# Fitting a minibinder to a bacterial ThiS family protein

A tyrosine in a loop, with a leucine beside it, is the landmark of this site on a bacterial ThiS family protein. The rest of the surface is largely nonpolar, with a glutamate and a pair of prolines near the end of the chain.

Target sequence: MRINLKSNYLLLGSINIDSIDLDVAEITLKELVRIISNRSTTSASLEYLNSDGTKLQPVFEVHVNGRILDLCENGVDTVLRDRDTVDFYLEPPYGG

Starting 90-residue minibinder: SKSPVEIMKDRADEALEVWKTKDPEGAEDLEKIKDNLLEYYKDSPFARDVERLGRFFDALLNAKDEEEAKFYKNVVKVYAETILVKMKAQ

Modelled complex:
Amino acid sequence: MRINLKSNYLLLGSINIDSIDLDVAEITLKELVRIISNRSTTSASLEYLNSDGTKLQPVFEVHVNGRILDLCENGVDTVLRDRDTVDFYLEPPYGG
Amino acid sequence: SKSPVEIMKDRADEALEVWKTKDPEGAEDLEKIKDNLLEYYKDSPFARDVERLGRFFDALLNAKDEEEAKFYKNVVKVYAETILVKMKAQ
């Protein structure tokens, strides 16, 4: 399968990454972010998930096919299929 | 009034001074990345990016423990490198 990617940071160690090819027919967002973390070529690998693997860390704003993840019923268990688009943005926390 | 890059530099210097005694190797790594970014900084097209980086440094300064600090050190590193790559590509 191919997932289309967009980001405001060095996703997979490059500003020019626009897709990832996976040797499966479907994958969850949780599994995708683990693959991205393991394939990162940056000097600092980001930990996308919280300690129990149920949520993204607060700094990540993620959209699936243009829909913000907060509106996706299954959250990080959202199933992705061929040609789905996942947008990743690093956003600073607003809590003071 | 300070520019976005001056604000970012002030936030970075404050955060790294706090963490210098607790994690000198990590603070030194981030200091080198910060200095490299400042050397290449071009005004205006990157002001929003630099403002965001400054807020990530503020998150590092206010980290509650070493685990949170380690996370934000990695976020700062990745985001600063992103800005540097963008600047060098122009």
């Amino acid at each position: 399968m191919r997932i289309n990617l967009k980001s405001n940071y060095l996703l997979l160690g490059s500003i020019n990454i626009d897709s990832i090819d996976l040797d499966v027919a479907e994958i969850t967002l949780k599994e995708l972010v683990r693959i991205i973390s393991n394939r990162s070529t940056t000097s600092a690998s980001l930990e996308y998930l919280n300690s129990d693997g149920t949520k993204l860390q607060p700094v990540f704003e993620v959209h699936v096919n243009g829909r913000i993840l907060d509106l996706c019923e299954n959250g990080v268990d959202t199933v992705l299929r061929d040609r789905d688009t996942v947008d990743f943005y690093l956003e600073p926390p607003y809590g003071g | 009034s300070k520019s976005p890059v001056e604000i970012m530099k002030d936030r970075a210097d404050e955060a790294l001074e706090v963490w210098k005694t607790k994690d000198p190797e990590g603070a030194e790594d981030l200091e080198k990345i910060k200095d490299n970014l400042l050397e290449y900084y071009k005004d205006s097209p990157f002001a929003r990016d630099v403002e965001r980086l400054g807020r990530f440094f503020d998150a590092l300064l206010n980290a509650k423990d070493e685990e949170e600090a380690k996370f934000y050190k990695n976020v700062v590193k990745v985001y600063a490198e992103t800005i540097l790559v963008k600047m060098k590509a122009q």

Every structure and outcome here is computed, with effects on binding inferred from models of the complex rather than measured.

The binder docks with helices 3 and 4. On helix 3, R52 forms a salt bridge with target E91, R55 rests on target P92, and F56 spans target V59, L90, E91 and P92. Helix 4 runs from F71, at target Q57 and V59, to V85, at target L10 and I15.

All swaps are in the binder. Each candidate is compared with the parent, the best design so far, and its swaps carry forward only if it improves on that parent.

## Candidate 1

F71->M, V78->W and T82->L, all on helix 4, are strongly disfavored by the calculation. W78 adds target L90 to the valine's partners, but L82 cannot make threonine's hydrogen bond to the backbone of target L10. M71 keeps target Q57 and V59. Binder N74 and K77 both leave target A44, suggesting that the added bulk unseats the helix.

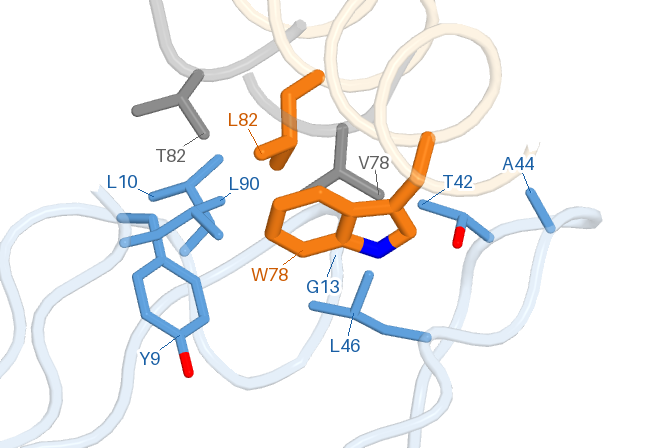
V78->W and T82->L near target Y9, L10, L46 and L90, with old side chains gray, new ones orange and target residues blue. These views use one predicted model apiece and draw its polar contacts as dashes; a bond that most other predictions lack is treated as absent in the text.

## Candidate 2

With R52->L, V75->A and Y79->N, predicted affinity is lower. L52 still lies against target E91 and P92 but has no charge for the salt bridge. A75 falls short of target L90, and N79 gives up tyrosine's light touch on target N8 and Y9. Lost charge and thinner packing could both contribute.

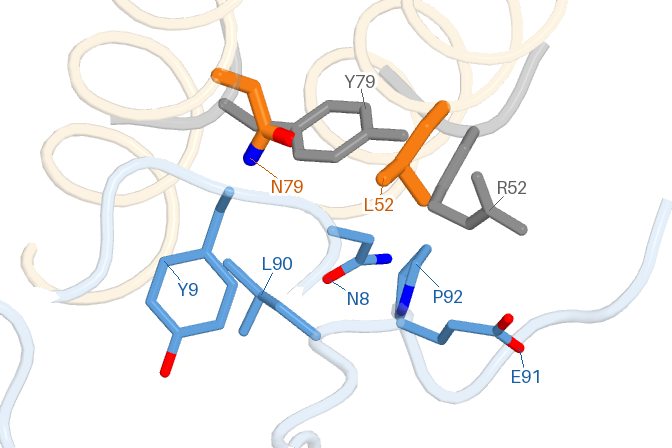
R52->L and Y79->N with target N8, Y9, L90, E91 and P92.

## Candidate 3

G54->A, F57->Y and Y79->F are expected to hurt. F79 settles against target N8, Y9 and L90, which tyrosine only grazed, while binder positions 54 and 57 on helix 3 have no lasting target contact before or after. The contacts do not explain the decline.

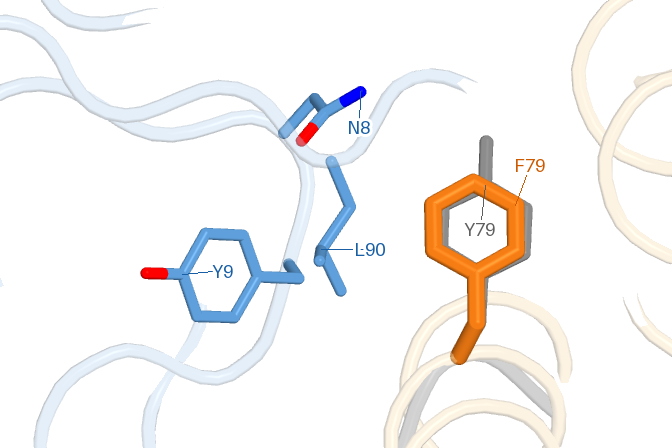
Y79->F beside target N8, Y9 and L90.

## Candidate 4

The swaps F56->I, Y79->L and T82->I are predicted to diminish binding. Branched I56 retains only target P92 from the ring's broad footprint. L79 and I82 both meet target Y9, but the hydrogen bond from position 82 is gone. New hydrogen bonds from binder D49 and R52 to target Y9 apparently do not compensate.

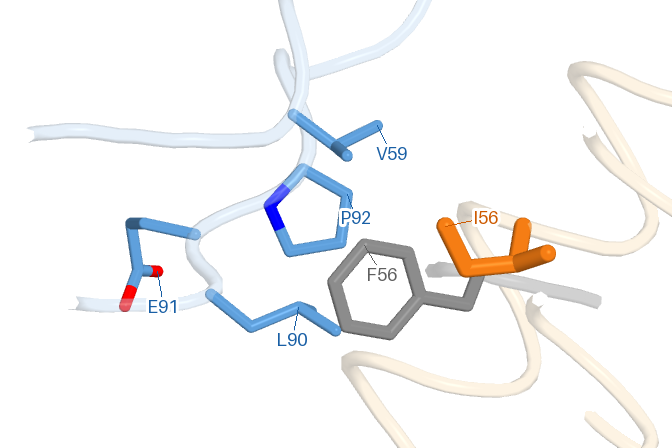
F56->I facing target V59, L90, E91 and P92.

## Candidate 5

The calculation disfavors Y72->F, N74->F and V78->M. F72 adds target P93 and M78 adds target L10, yet F74 only skims target S45 and L46, leaving the A44 that asparagine touched. Binder K77 also loses target A44, so a ring may fit poorly beside this loop.

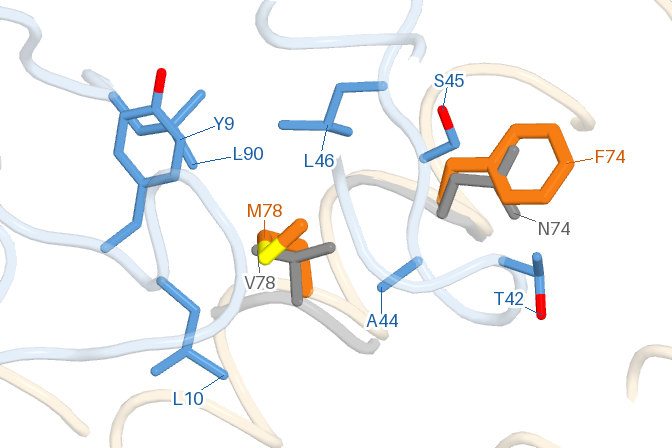
V78->M and N74->F among target Y9, L10, A44, S45 and L46.

## Candidate 6

K77->V and T82->M leave predicted affinity about the same. V77 meets target A44 as lysine did. M82 trades the hydrogen bond for packing on target L10 and keeps Y9, while binder N74 and E81 gain hydrogen bonds to the target backbone at S45 and S43. Threonine's bond therefore seems replaceable.

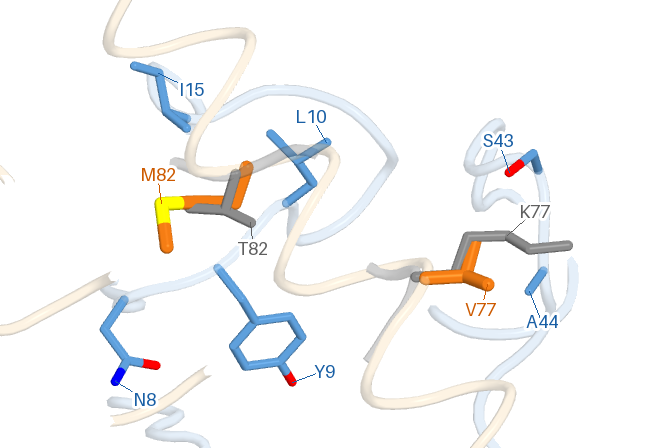
T82->M and K77->V near target Y9, L10, S43 and A44.

## Candidate 7

Predicted affinity is much lower with R55->Q, V75->E and V78->L. Q55 stays on target P92, and L78 exchanges target A44 for T42 and L90. E75 replaces valine's packing on target L90 with a carboxylate hovering near V59 and L90. Charge in such nonpolar surroundings is a plausible cost, though it is not tested alone.

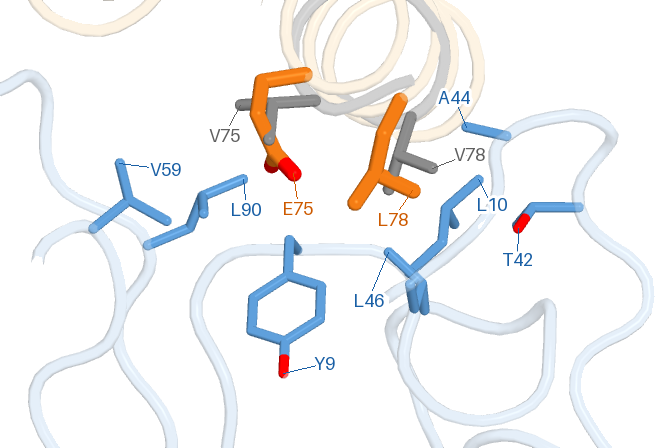
V78->L and V75->E with target Y9, A44, L46, V59 and L90.

## Candidate 8

F56->L, V78->L and K86->R make no real difference to the calculation. L56 holds only target P92, L78 adds target L10, and R86, like lysine, just brushes target I15. Binder R55 gains a salt bridge to target E91, and both R52 and R55 hydrogen-bond to the nearby target backbone, perhaps offsetting the lost ring. Leucine at 78 is tolerable in this combination.

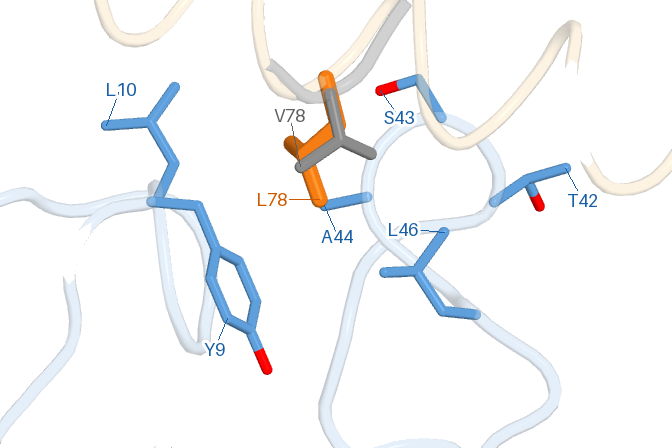
V78->L beside target Y9, L10, A44 and L46.

## Candidate 9

N62->R and V85->M are predicted to boost binding, and this candidate becomes the parent. Position 62 on helix 3 remains off the interface. M85 covers the same target L10 and I15 as valine, and its longer, flexible chain may fit them more closely. Binder Y79 now packs against target Y9, and E81 against target L10, although Y72 moves from target V59 to P93 and V75 loses target L90. Neither swap can be credited separately.

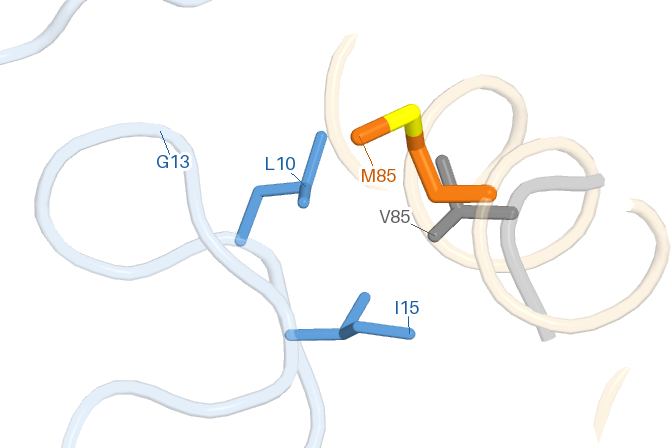
V85->M against target L10, G13 and I15.

## Candidate 10

R52->Y, F56->A and E81->K are expected to hurt considerably. Y52 touches target E91 without a salt bridge, A56 reaches only target P92, and K81 loosens glutamate's hold on target L10. Removing charge and ring together probably leaves helix 3 poorly anchored, despite extra contacts from binder R55.

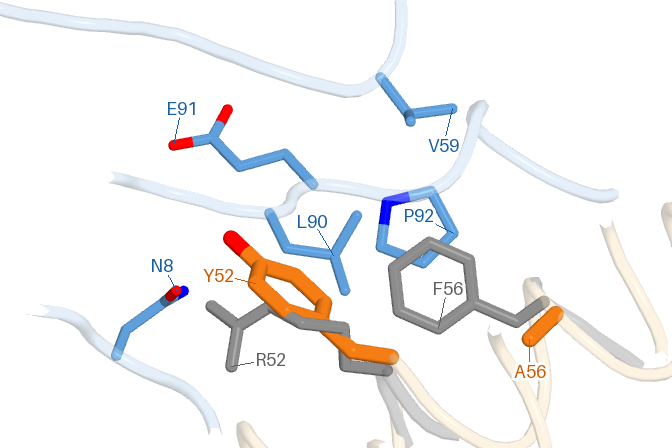
R52->Y and F56->A opposite target V59, L90, E91 and P92.

## Candidate 11

R55->Y, F56->V and Y79->V are heavily disfavored by the calculation. The binder shifts on the target: Y55 and V56 leave target P92 for the vicinity of Y9, and V79 scarcely reaches Y9. Binder R52 abandons target E91 for N8. Shrinking both aromatic side chains may remove the shape that holds the original placement.

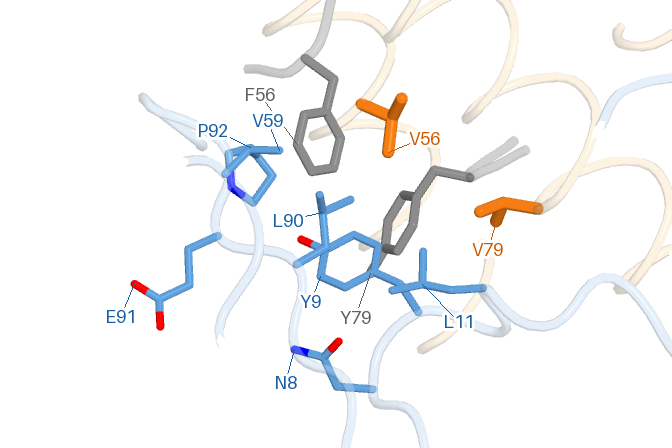
F56->V and Y79->V with target N8, Y9, V59, L90 and P92.

## Candidate 12

Predicted affinity is higher with V5->I, P24->E and R52->K, which carry forward into a new parent. K52 preserves arginine's salt bridge to target E91 and its packing on P92. Binder Y72 returns to target V59, and V75 to target L90. Positions 5 and 24, on helices 1 and 2, lie off the interface and might act through the fold. The contacts cannot apportion the gain.

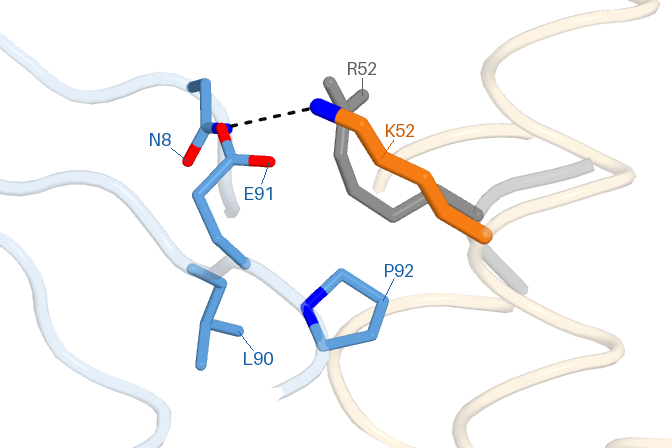
R52->K beside target L90, E91 and P92.

## Candidate 13

F56->L, Y72->M and V75->L are predicted to diminish binding sharply. L56 keeps target L90 and P92 but loses V59, which M72 also hardly touches. L75 turns from target L90 toward L46 and V59. Binder K52 loses its salt bridge, whereas the neutral leucine-56 design, candidate 8, gained one. The reshuffled packing may account for the difference.

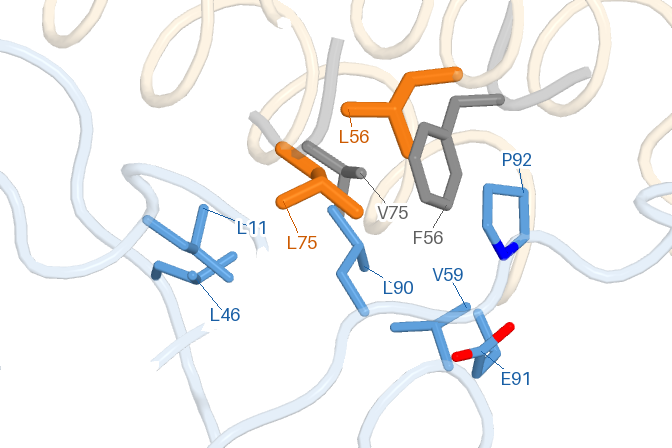
F56->L and V75->L among target L46, V59, L90 and P92.

## Candidate 14

With N74->D and Y79->F, predicted binding is essentially unchanged. D74 slips from target A44 to a faint contact with S45 and L46. F79 keeps target Y9 and adds L90. The hydroxyl at 79 appears dispensable, which hints that the helix 3 swaps were the burden in candidate 3.

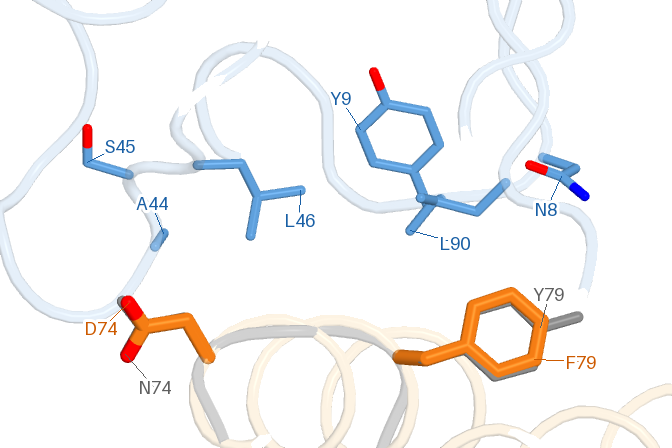
Y79->F and N74->D near target Y9, A44, S45 and L90.

## Candidate 15

The calculation goes against K64->L, V75->S and Y79->Q. Loop position 64 has no regular target partner either way. S75 loses target L90 and Q79 loses target Y9. As in candidate 2, a smaller residue at 75 and an amide at 79 seem to leave this hydrophobic surface poorly covered.

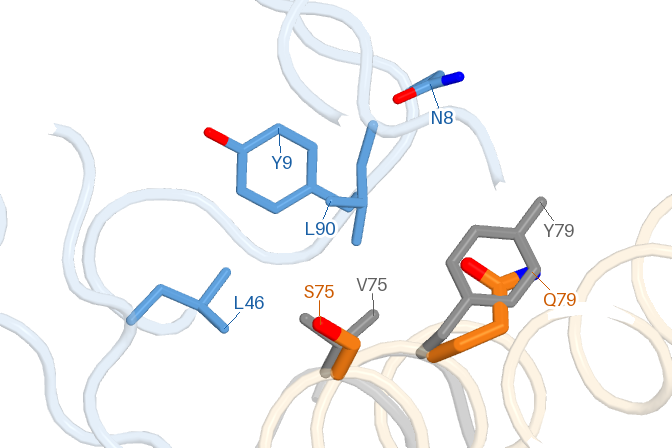
V75->S and Y79->Q facing target Y9, L46 and L90.

## Candidate 16

R55->Y and F71->L are expected neither to help nor to hurt. Y55 stays on target P92 and extends to G96, while L71 keeps target Q57 and V59 but releases F60. Both positions seem accommodating, so tyrosine at 55 is unlikely to explain candidate 11 by itself.

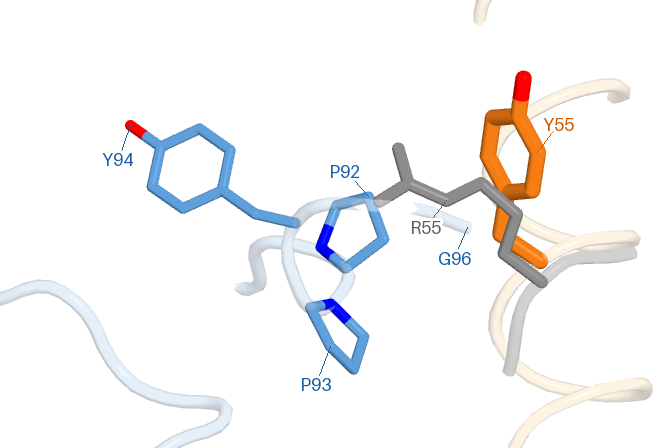
R55->Y alongside target P92, P93, Y94 and G96.

## Candidate 17

N74->F and A89->G lower predicted affinity. F74 again leaves target A44, making only glancing contacts along that loop, and binder V75 loses target L90. G89 gives up a marginal contact with target I15 and may also loosen the end of helix 4.

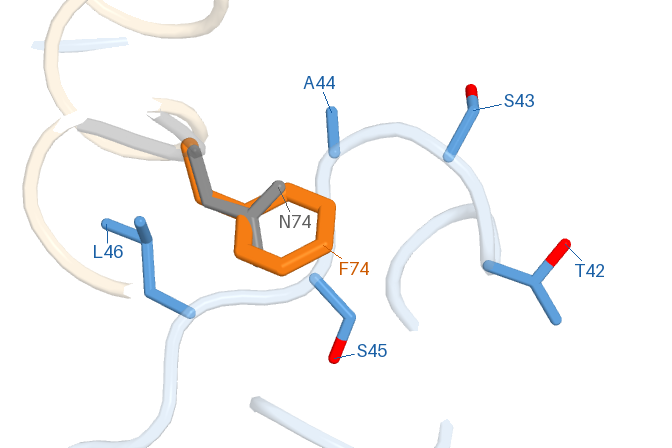
N74->F along target T42, S43, A44, S45 and L46.

## Candidate 18

For K64->H, F71->W and V78->A, the calculation predicts a large loss of binding. H64 stays clear of the target. W71 adds target L46 to phenylalanine's partners, but A78 no longer reaches target A44, and binder V75 loses target L90. More bulk at 71 and less at 78 may seat helix 4 unevenly.

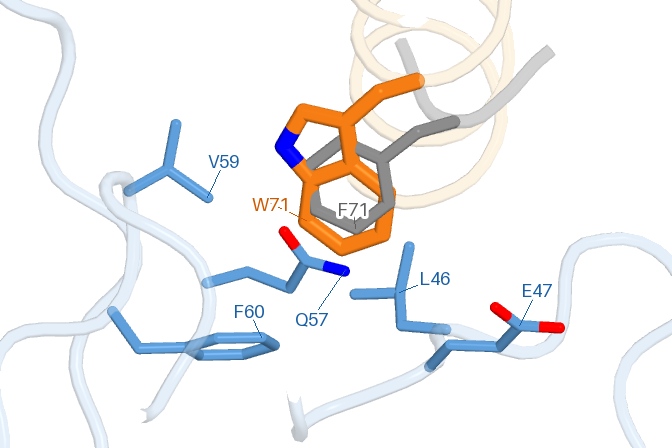
F71->W among target L46, E47, Q57, V59 and F60.

## Candidate 19

F56->K, F71->Y and M85->L are expected to hurt substantially. Y71 gains a hydrogen bond to the backbone of target E47 but drops F60, and L85 retains target L10 and I15. K56 holds only target L90. Putting a charge in place of the ring on this largely nonpolar patch is the likeliest liability.

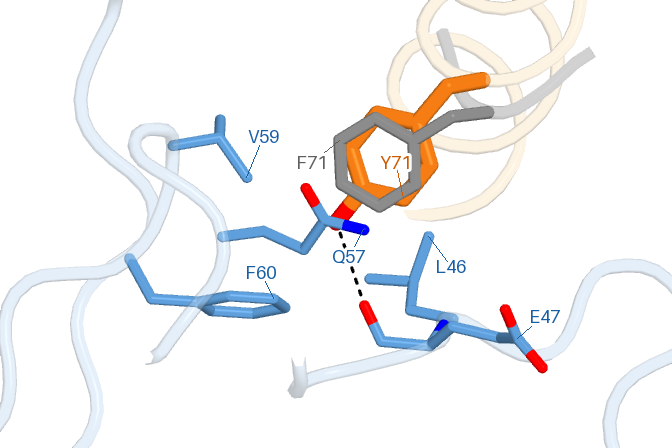
F71->Y with target L46, E47, Q57, V59 and F60.

## What the target wants

The best design is candidate 12, carrying V5->I, P24->E, R52->K, N62->R and V85->M. Its interface is modelled with confidence, and its predicted binding is far better than that of the start.

Final sequence: SKSPIEIMKDRADEALEVWKTKDEEGAEDLEKIKDNLLEYYKDSPFARDVEKLGRFFDALLRAKDEEEAKFYKNVVKVYAETILMKMKAQ

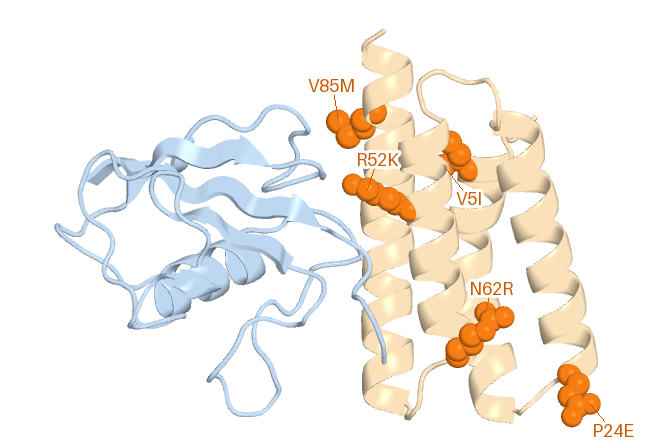
The final complex, with the target pale blue, the binder pale orange and side chains that differ from the start as orange spheres.

On helix 3, the predictions favor a positive side chain at 52 to pair with target E91, and phenylalanine at 56 to span target V59, L90 and P92. Leucine at 56 is tolerated only in a design that gains polar contacts nearby.

On helix 4, they favor valine at 75 against target L90, a medium aliphatic side chain at 78 against target A44 and L46, and an aromatic ring at 79 against target Y9. Methionine at 85, over target L10 and I15, belongs to an improved design. Phenylalanine at 71 and tyrosine at 72 cover target V59. There is room for tyrosine at 55, leucine at 71, valine at 77 and methionine at 82.

Because swaps come in groups, the cautions are inferences. The predictions argue against losing the charge at 52, small or charged residues at 56, phenylalanine at 74, very large or very small residues at 78, and serine, glutamate or amide side chains in the hydrophobic stretch covered by 75 and 79.